Researcher: The target is a DUF357 domain-containing protein from Candidatus Aenigmatarchaeota archaeon. Its sequence: MEFEKEVENEIKKMEEIVKKIKLKDPVATEVYNLALSYLIDAKHFLEGKDFLRAFEAVIICWAYIDACLHFNFLEVPEEFKDYFTV
The binder is a nanobody of 121 residues, numbered sequentially along the chain. Its starting sequence: EVQLVESGGGTVQPGGSLRLSCEVSGTILSINAMGWDRQAPGKQRELVATIVNGIFLLYADSVKGRFAISRDKDKNTVYLEMNNLKPEDTAVYYCDVDYDAPGEELLSSSWGQGTQVTVSS

Structure prediction before any mutation:
């Protein structure tokens, strides 16, 4: 699979997931908003065909969400937990 | 119970414009995401535009610059302004909402019954 298609798939999957994330603890509000900002950045980089930076940004989004899940600041449906390390 | 009332679909010529609207009502503590998906014949359902956390706008690449999503918070209504419509925009458009409801551990999801948008020459 081409790198560009892999980046597109990662971003598309993350778009699906963020619709379903529940914020459980308001302490994480700013960090979660930062994660969402990185997803927006990833899409912008993808539009500009900067695939390296698009991938970097979507993985940063992923990492913030993953960390928040480990602290129980966020919750996701079971079907998406395999995407994360929880 | 959550109810979604969609309106604004129809048939237009290429280059035309339509405005979709969706009013969400029912027992909701908060709305996490609301927006629009679409499904064209023979294709998988895809995200068109959604508002996440009330301020983060996500658009499919194919509609960016032509479609604009907005929300009227007072009415729990989401709008999709569709401009410069193309035959590939032909699909059933579904309003969707992901929301926090009383007594639920996870977000709940609801979809409208869909509204047909047809772009034909």
């Amino acid at each position: 699979m081409e790198f560009e298609k892999e980046v597109e798939n990662e971003i598309k999957k993350m778009e699906e997931i963020v619709k379903k994330i529940k914020l459980k603890d308001p302490v994480a509000t700013e960090v979660y908003n930062l994660a969402l900002s990185y997803l927006i950045d990833a899409k912008h980089f993808l539009e500009g065909k900067d695939f390296l930076r698009a991938f970097e940004a979507v993985i940063i989004c992923w990492a913030y969400i993953d960390a928040c899940l480990h602290f129980n600041f966020l919750e996701v449906p079971e079907e998406f937990k395999d995407y994360f390390t929880v | 119970e959550v109810q979604l009332v969609e309106s604004g679909g129809g048939t237009v010529q290429p280059g035309g414009s339509l405005r979709l609207s969706c009013e969400v009502s029912g027992t909701i503590l908060s709305i996490n995401a609301m927006g629009w998906d679409r499904q064209a014949p023979g294709k998988q359902r895809e995200l068109v535009a959604t508002i996440v956390n009330g301020i983060f706008l996500l658009y499919a690449d194919s509609v960016k610059g032509r479609f604009a999503i907005s929300r009227d918070k007072d009415k729990n209504t989401v709008y999709l302004e569709m401009n410069n419509l193309k035959p590939e925009d032909t699909a059933v458009y579904y309003c969707d909402v992901d929301y926090d409801a009383p007594g639920e551990e996870l977000l709940s999801s609801s979809w409208g019954q869909g509204t047909q948008v047809t772009v034909s020459s």

Researcher: Where does the starting design sit?

Modeller: In the model, CDR1 sits at the target's K19, and CDR2 reaches across helical N33, L36, S37 and K43. CDR3 runs along K20, I21 and K22 to the loop at E75 and P77. So the site mixes a lysine-rich edge with a greasy patch. All of this is computed, not measured: both the complexes and the verdicts on binding come from predictions.

Researcher: The first candidate carries N32->Y in CDR1 and L107->H in CDR3. The N32 side chain hydrogen-bonds to the backbone of the target's V18 and K19, while L107 packs against K20, I21 and K22. What happens to binding with both mutations?

Modeller: It gets much weaker, by prediction, so the starting design remains the running best. The model finds no dependable way to dock this variant, so there are no new contacts to read. A bulky ring replacing N32's compact amide may be part of the problem, but the two changes aren't separated.

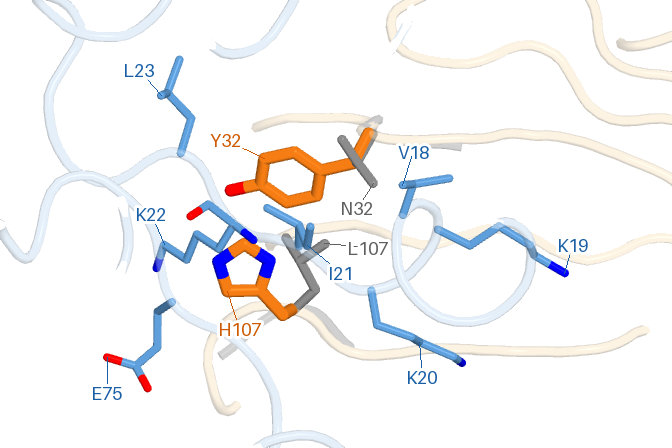
N32->Y and L107->H laid onto the earlier pose, near target residues V18, K19, K20, I21 and K22; old side chains are gray, new ones orange and the target's blue. In every panel, a dashed line is a polar contact in that particular model; only those that persist from model to model count as bonds in the text.

Researcher: Next, L58->Y in CDR2 with E105->Q in CDR3. L58 packs on the target's E15 and K43, and E105 hydrogen-bonds to K22 through its own backbone. Predict the direction in which the pair shifts affinity.

Modeller: Downward; affinity likely drops a long way, and the running best stands. Again the predicted docking is too uncertain to interpret, so the contacts offer no cause.

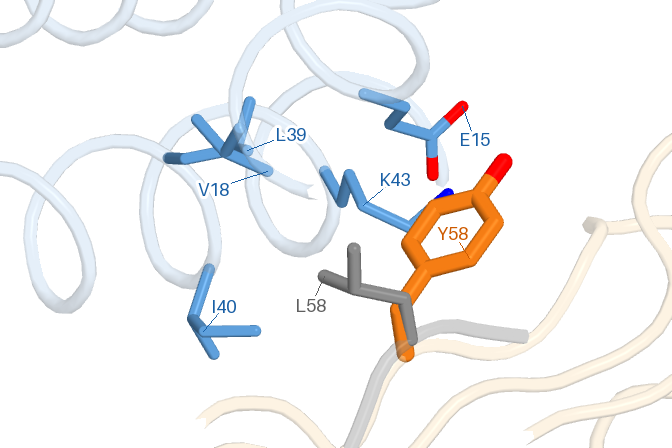
L58->Y laid onto the earlier pose, near target residues E15, V18, L39, I40 and K43.

Researcher: Now three mutations: A33->T in CDR1, L58->E in CDR2 and L106->Y in CDR3. A33 packs on K19, L58 on E15 and K43, and L106 on E75 and P77. Claim: this variant is a better binder than the running best. Agree or disagree?

Modeller: Agree; it is predicted to bind better, and all three mutations carry forward. The T33 side chain hydrogen-bonds to K19's backbone and still packs on K19. E58 forms a salt bridge with K19, despite lying near the like-charged E15. Y106 now packs on V76 as well as E75 and P77. F56 loses its packing on N33, L36 and S37. The added polar and aromatic contacts plausibly outweigh that, but the trio can't be split.

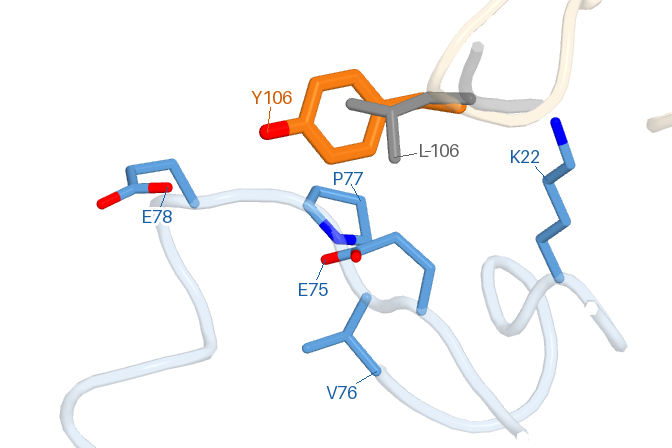
L106->Y beside target residues K22, E75, V76, P77 and E78.

Researcher: On that design, a candidate combines T33->L, V52->I and S109->L. T33 has the K19 contacts just described, V52 in CDR2 packs on V18, K19 and L36, and S109 in CDR3 only grazes K20. Which way does binding move?

Modeller: Downward, and steeply, in the prediction; the running best is unchanged. No trustworthy pose emerges. One likely factor is that leucine at 33 has no side-chain group to hydrogen-bond with K19, though the other two mutations may contribute.

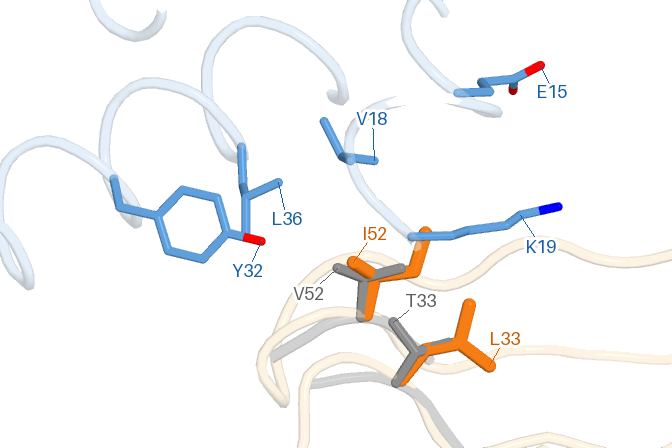
T33->L and V52->I laid onto the earlier pose, near target residues E15, V18, K19, Y32 and L36.

Researcher: Next, T33->S, E105->G and Y106->I. T33 bonds to and packs on K19, E105 lies near the like-charged E75, and Y106 packs on E75, V76 and P77. Which direction does binding move?

Modeller: Downward: the prediction is plainly worse, and the running best stays. S33 still packs on K19 but loses the hydrogen bond, G105 makes only slight contact with K22 and E75, and I106 keeps just P77. E58 also loses its salt bridge with K19. Fewer polar and packing contacts probably explain the drop, without singling out one mutation.

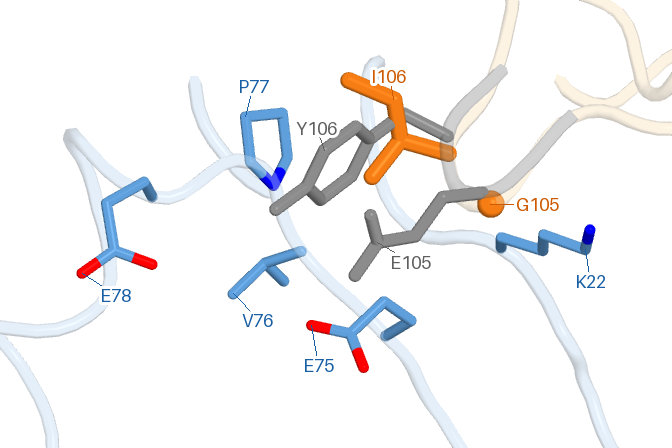
E105->G and Y106->I beside target residues K22, E75, V76, P77 and E78.

Researcher: A single mutation in CDR2: N53->R. N53 packs on the target's Y32 and L36 and hydrogen-bonds to N33. What happens to binding?

Modeller: It improves, by prediction, and R53 joins the running best. R53 keeps all of N53's contacts, and nearby F56 now packs on L36. With so little else changed, the contacts only partly explain the gain, but here it does belong to one mutation.

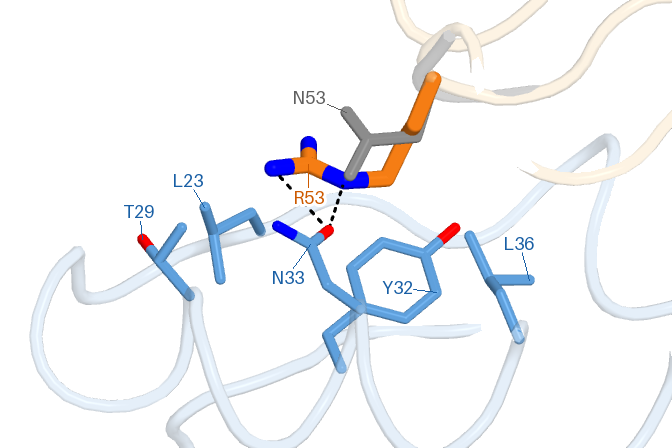
N53->R beside target residues L23, T29, Y32, N33 and L36.

Researcher: Two more in CDR2: G54->N and F56->L. G54 has no steady contact with the target, whereas F56 packs on E15, L36, L39, I40 and K43. Predict the direction of the affinity shift.

Modeller: Upward; affinity likely rises, and both mutations are kept. N54 still has no steady contact. L56 packs only on L39 and I40, but the backbone of L57 gains a hydrogen bond to K43. Perhaps the smaller leucine suits this greasy patch better, though the contact list doesn't settle it or divide the credit.

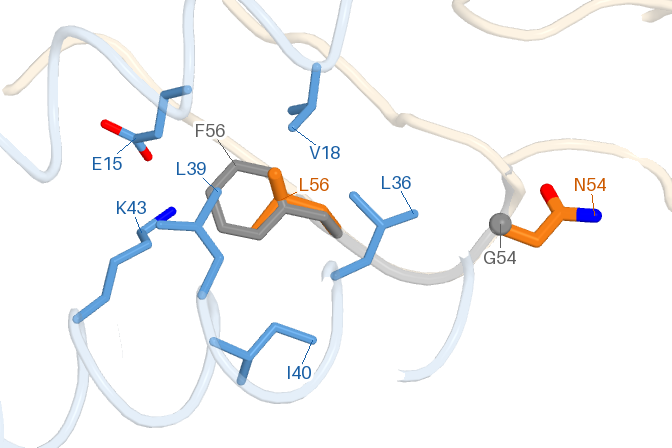
G54->N and F56->L near target residues E15, V18, L36, L39, I40 and K43.

Researcher: Then N32->F, L57->F and D98->G. The N32 side chain bonds to the backbone of V18 and K19 and also to Y32. L57 holds K43 through its backbone, and D98 in CDR3 packs on K20 and forms a salt bridge with it. Claim: this candidate beats the running best. Agree or disagree?

Modeller: Disagree; it is predicted to bind far worse, so the running best holds. The model can't place it with confidence. As with tyrosine earlier, a bulky ring at 32 is a possible culprit, but three mutations are entangled here.

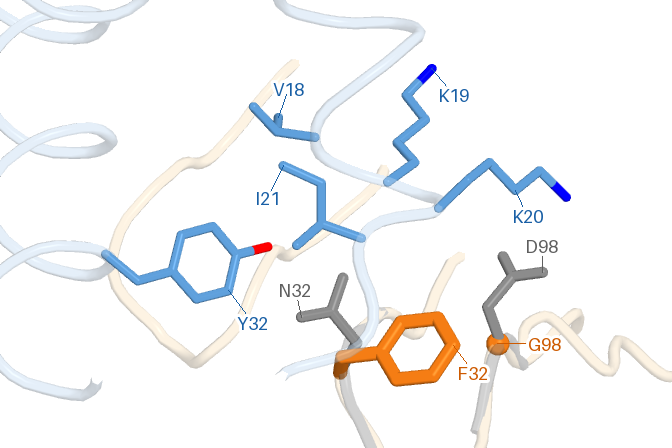
N32->F and D98->G laid onto the earlier pose, near target residues V18, K19, K20, I21 and Y32.

Researcher: R53->S with Y106->D. R53 packs on Y32 and L36 and bonds to N33. Y106 packs on E75, V76 and P77 and hydrogen-bonds to E78. In which direction does binding change?

Modeller: Downward: the predicted binding deteriorates sharply, and the running best stays. S53 keeps the N33 bond but loses the packing, while D106 has only a faint contact with K22. T33 and T50 also stop packing on K19. Both new side chains are smaller, which likely costs contact area.

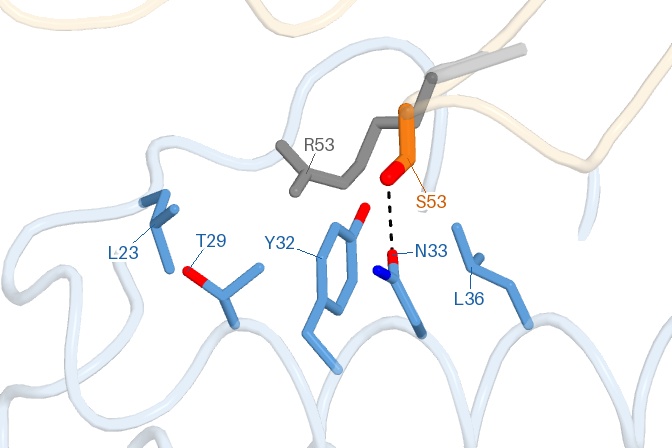
R53->S beside target residues L23, T29, Y32, N33 and L36.

Researcher: Now E58->L and Y106->L. E58 packs on E15, close to its like charge, and has the salt bridge with K19; Y106 has the loop contacts and the E78 bond. Which direction does binding move?

Modeller: Downward, by a plain margin in the prediction; neither mutation is adopted. L58 packs on E15, K19 and K43 but can't form a salt bridge. L106 keeps E75 and P77 while losing V76 and the E78 bond. E105 gains a salt bridge with K24, yet N32 loses Y32 and L57 loses K43. Swapping polar contacts for greasy ones is a likely reason.

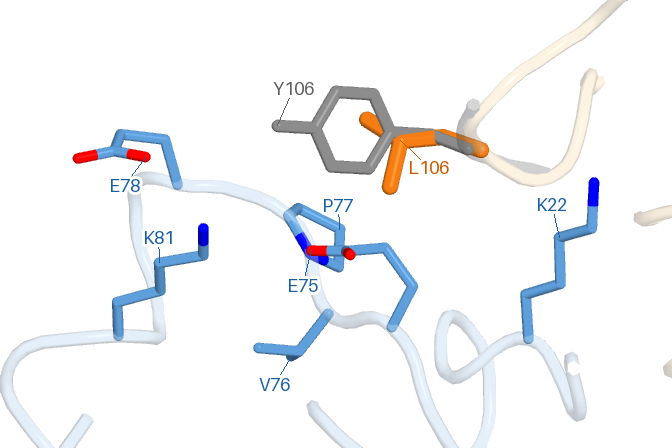
Y106->L beside target residues K22, E75, V76, P77, E78 and K81.

Researcher: Two tryptophans: L57->W and E105->W. L57 bonds to K43 through its backbone, and E105 sits near the like-charged E75. What happens to binding?

Modeller: It gets much weaker in the prediction, leaving the running best in place. W57 keeps the backbone bond and W105 packs on E75. Elsewhere, N32 loses its bond to Y32 and V52 its packing on L36. Those losses look modest for so large a drop, so the contacts don't fully explain it.

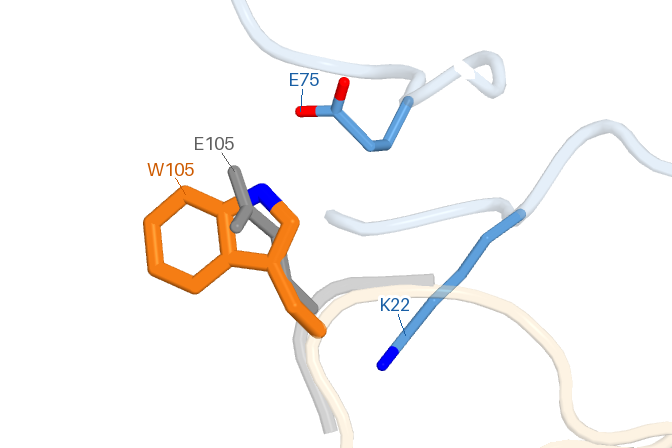
E105->W beside target residues K22 and E75.

Researcher: L56->F, E104->R and Y106->L together. L56 packs on L39 and I40, E104 bonds to K22 through its backbone, and Y106 has its contacts with E75, V76, P77 and E78. Predict the shift in affinity.

Modeller: Downward; affinity likely falls heavily, and the running best is retained. No reliable pose comes out. Placing a positive arginine near K22 could cause repulsion, but the combination doesn't isolate it.

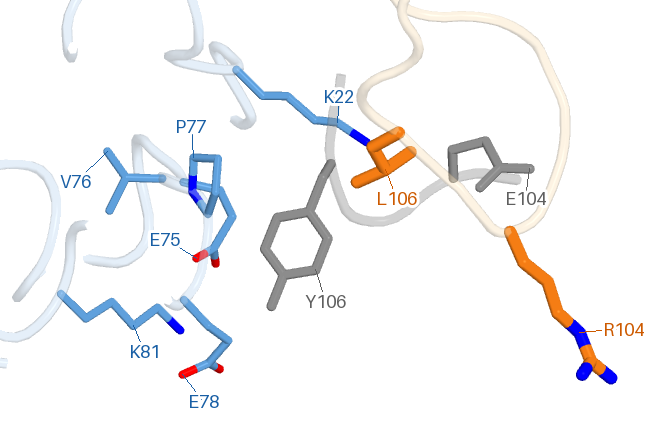
E104->R and Y106->L laid onto the earlier pose, near target residues K22, E75, V76, P77, E78 and K81.

Researcher: D98->E alone. D98 packs on K20 and forms a salt bridge with it. Claim: the variant is a better binder than the running best. Agree or disagree?

Modeller: Disagree; it's predicted to be about equal, so D98 stays. E98 still packs on K20, but the salt bridge is gone, as is S109's hydrogen bond to K20. The retained negative charge may be why the prediction hardly moves.

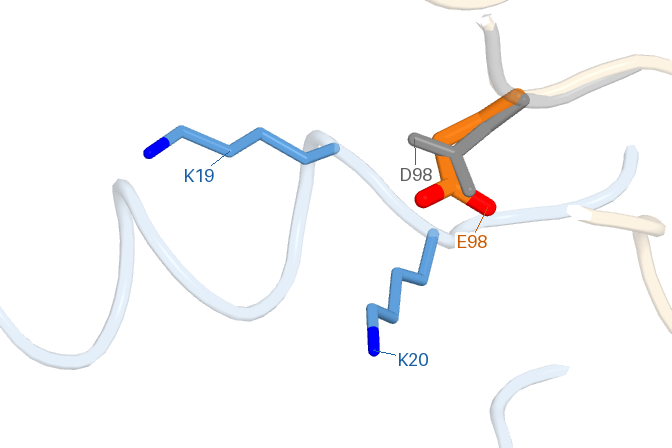
D98->E beside target residues K19 and K20.

Researcher: T50->R in CDR2 with D100->E in CDR3. T50 packs on K19; D100 packs on K22 and forms a salt bridge with it. Which way does binding change?

Modeller: Downward, with a large predicted loss; the running best is untouched. The docking is unresolved once more. Arginine near K19 brings two positive charges together, a plausible problem, though D100->E isn't tested separately.

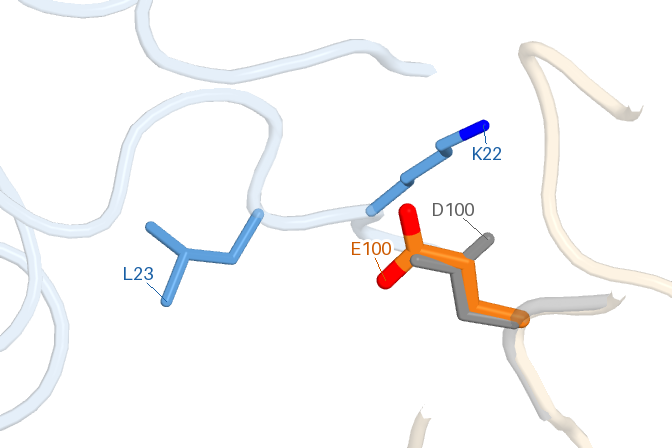
D100->E laid onto the earlier pose, near target residues K22 and L23.

Researcher: T33->V alone. T33 bonds to K19's backbone through its side chain and packs on K19. Which direction does binding move?

Modeller: Downward, and far, according to the prediction; T33 remains. V33 still packs on K19 but has no hydroxyl, so the hydrogen bond disappears. N32 also loses Y32, and V52 loses V18 and K19. The missing hydroxyl is the likely root, since this is the only mutation.

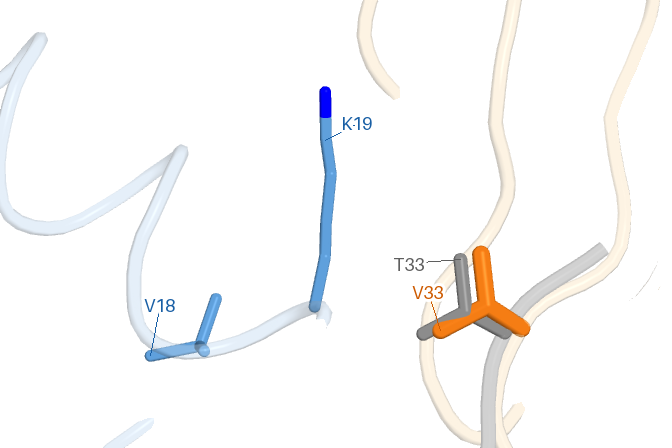
T33->V beside target residues V18 and K19.

Researcher: Next, I55->V in CDR2 with D98->Y and E105->R in CDR3. I55 packs on N33 and L36, D98 has its K20 contacts, and E105 lies near E75. What happens to binding?

Modeller: It becomes much weaker, by prediction, and none of the three is kept. V55 holds the same contacts, and Y98 packs on K20 without a salt bridge. R105 gains a salt bridge with E75 but comes near the like-charged K81. V52 loses V18, and S109 loses K20. The contacts don't account for the size of the drop.

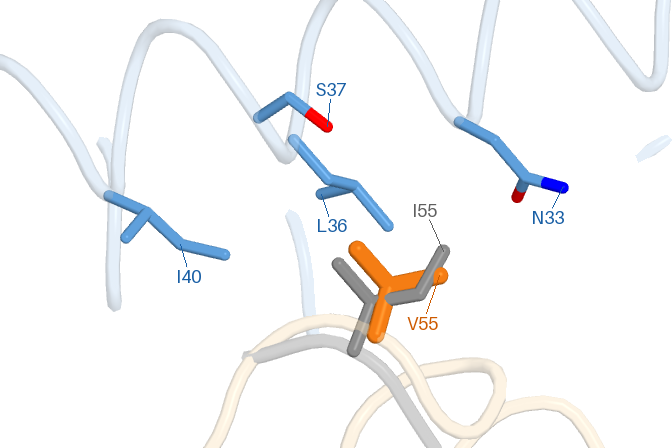
I55->V beside target residues N33, L36, S37 and I40.

Researcher: Which design is the overall best?

Modeller: The one carrying A33->T, N53->R, G54->N, F56->L, L58->E and L106->Y. It is predicted to bind far better than the start. Its sequence: EVQLVESGGGTVQPGGSLRLSCEVSGTILSINTMGWDRQAPGKQRELVATIVRNILLEYADSVKGRFAISRDKDKNTVYLEMNNLKPEDTAVYYCDVDYDAPGEEYLSSSWGQGTQVTVSS

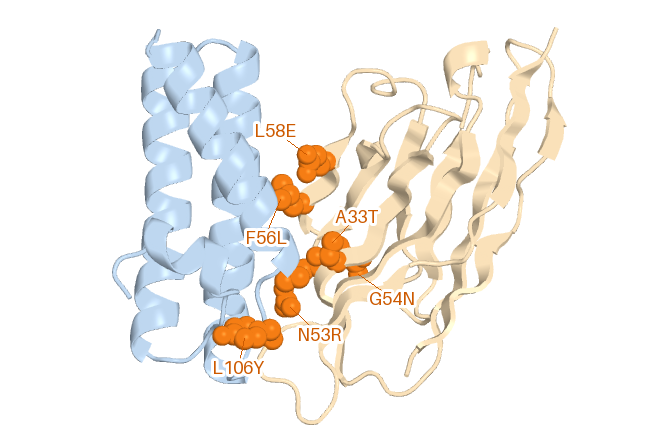
The whole final complex, with the target in pale blue, the binder in pale orange and the side chains that differ from the start as orange spheres.

Researcher: What does this target want from a binder?

Modeller: The clearest lesson is at 33, facing K19. The predictions favor threonine, which both packs and hydrogen-bonds; valine alone is costly, and the sets with serine or leucine also fall. At 53, arginine beats asparagine by itself near Y32, N33 and L36.

Other lessons are less certain because mutations came together. At 106, tyrosine suits the E75 to E78 stretch; every set replacing it with leucine, isoleucine or aspartate does worse. At 58, glutamate can pair with K19, and sets with tyrosine or leucine there lose. At 56, leucine arrives in a favorable pair over L39 and I40.

Along K20 and K22, the predictions favor acidic residues at 98 and 100. At 98, glutamate does about as well as aspartate, so the exact salt bridge seems less critical than it looks. At 32, keep the compact, polar asparagine.

What to avoid, with the same caution: bulky rings at 32, added positive charge near K19 or K22, and trading the hydrogen bond at 33 for grease. New contacts alone are no guarantee, as arginine at 105 shows.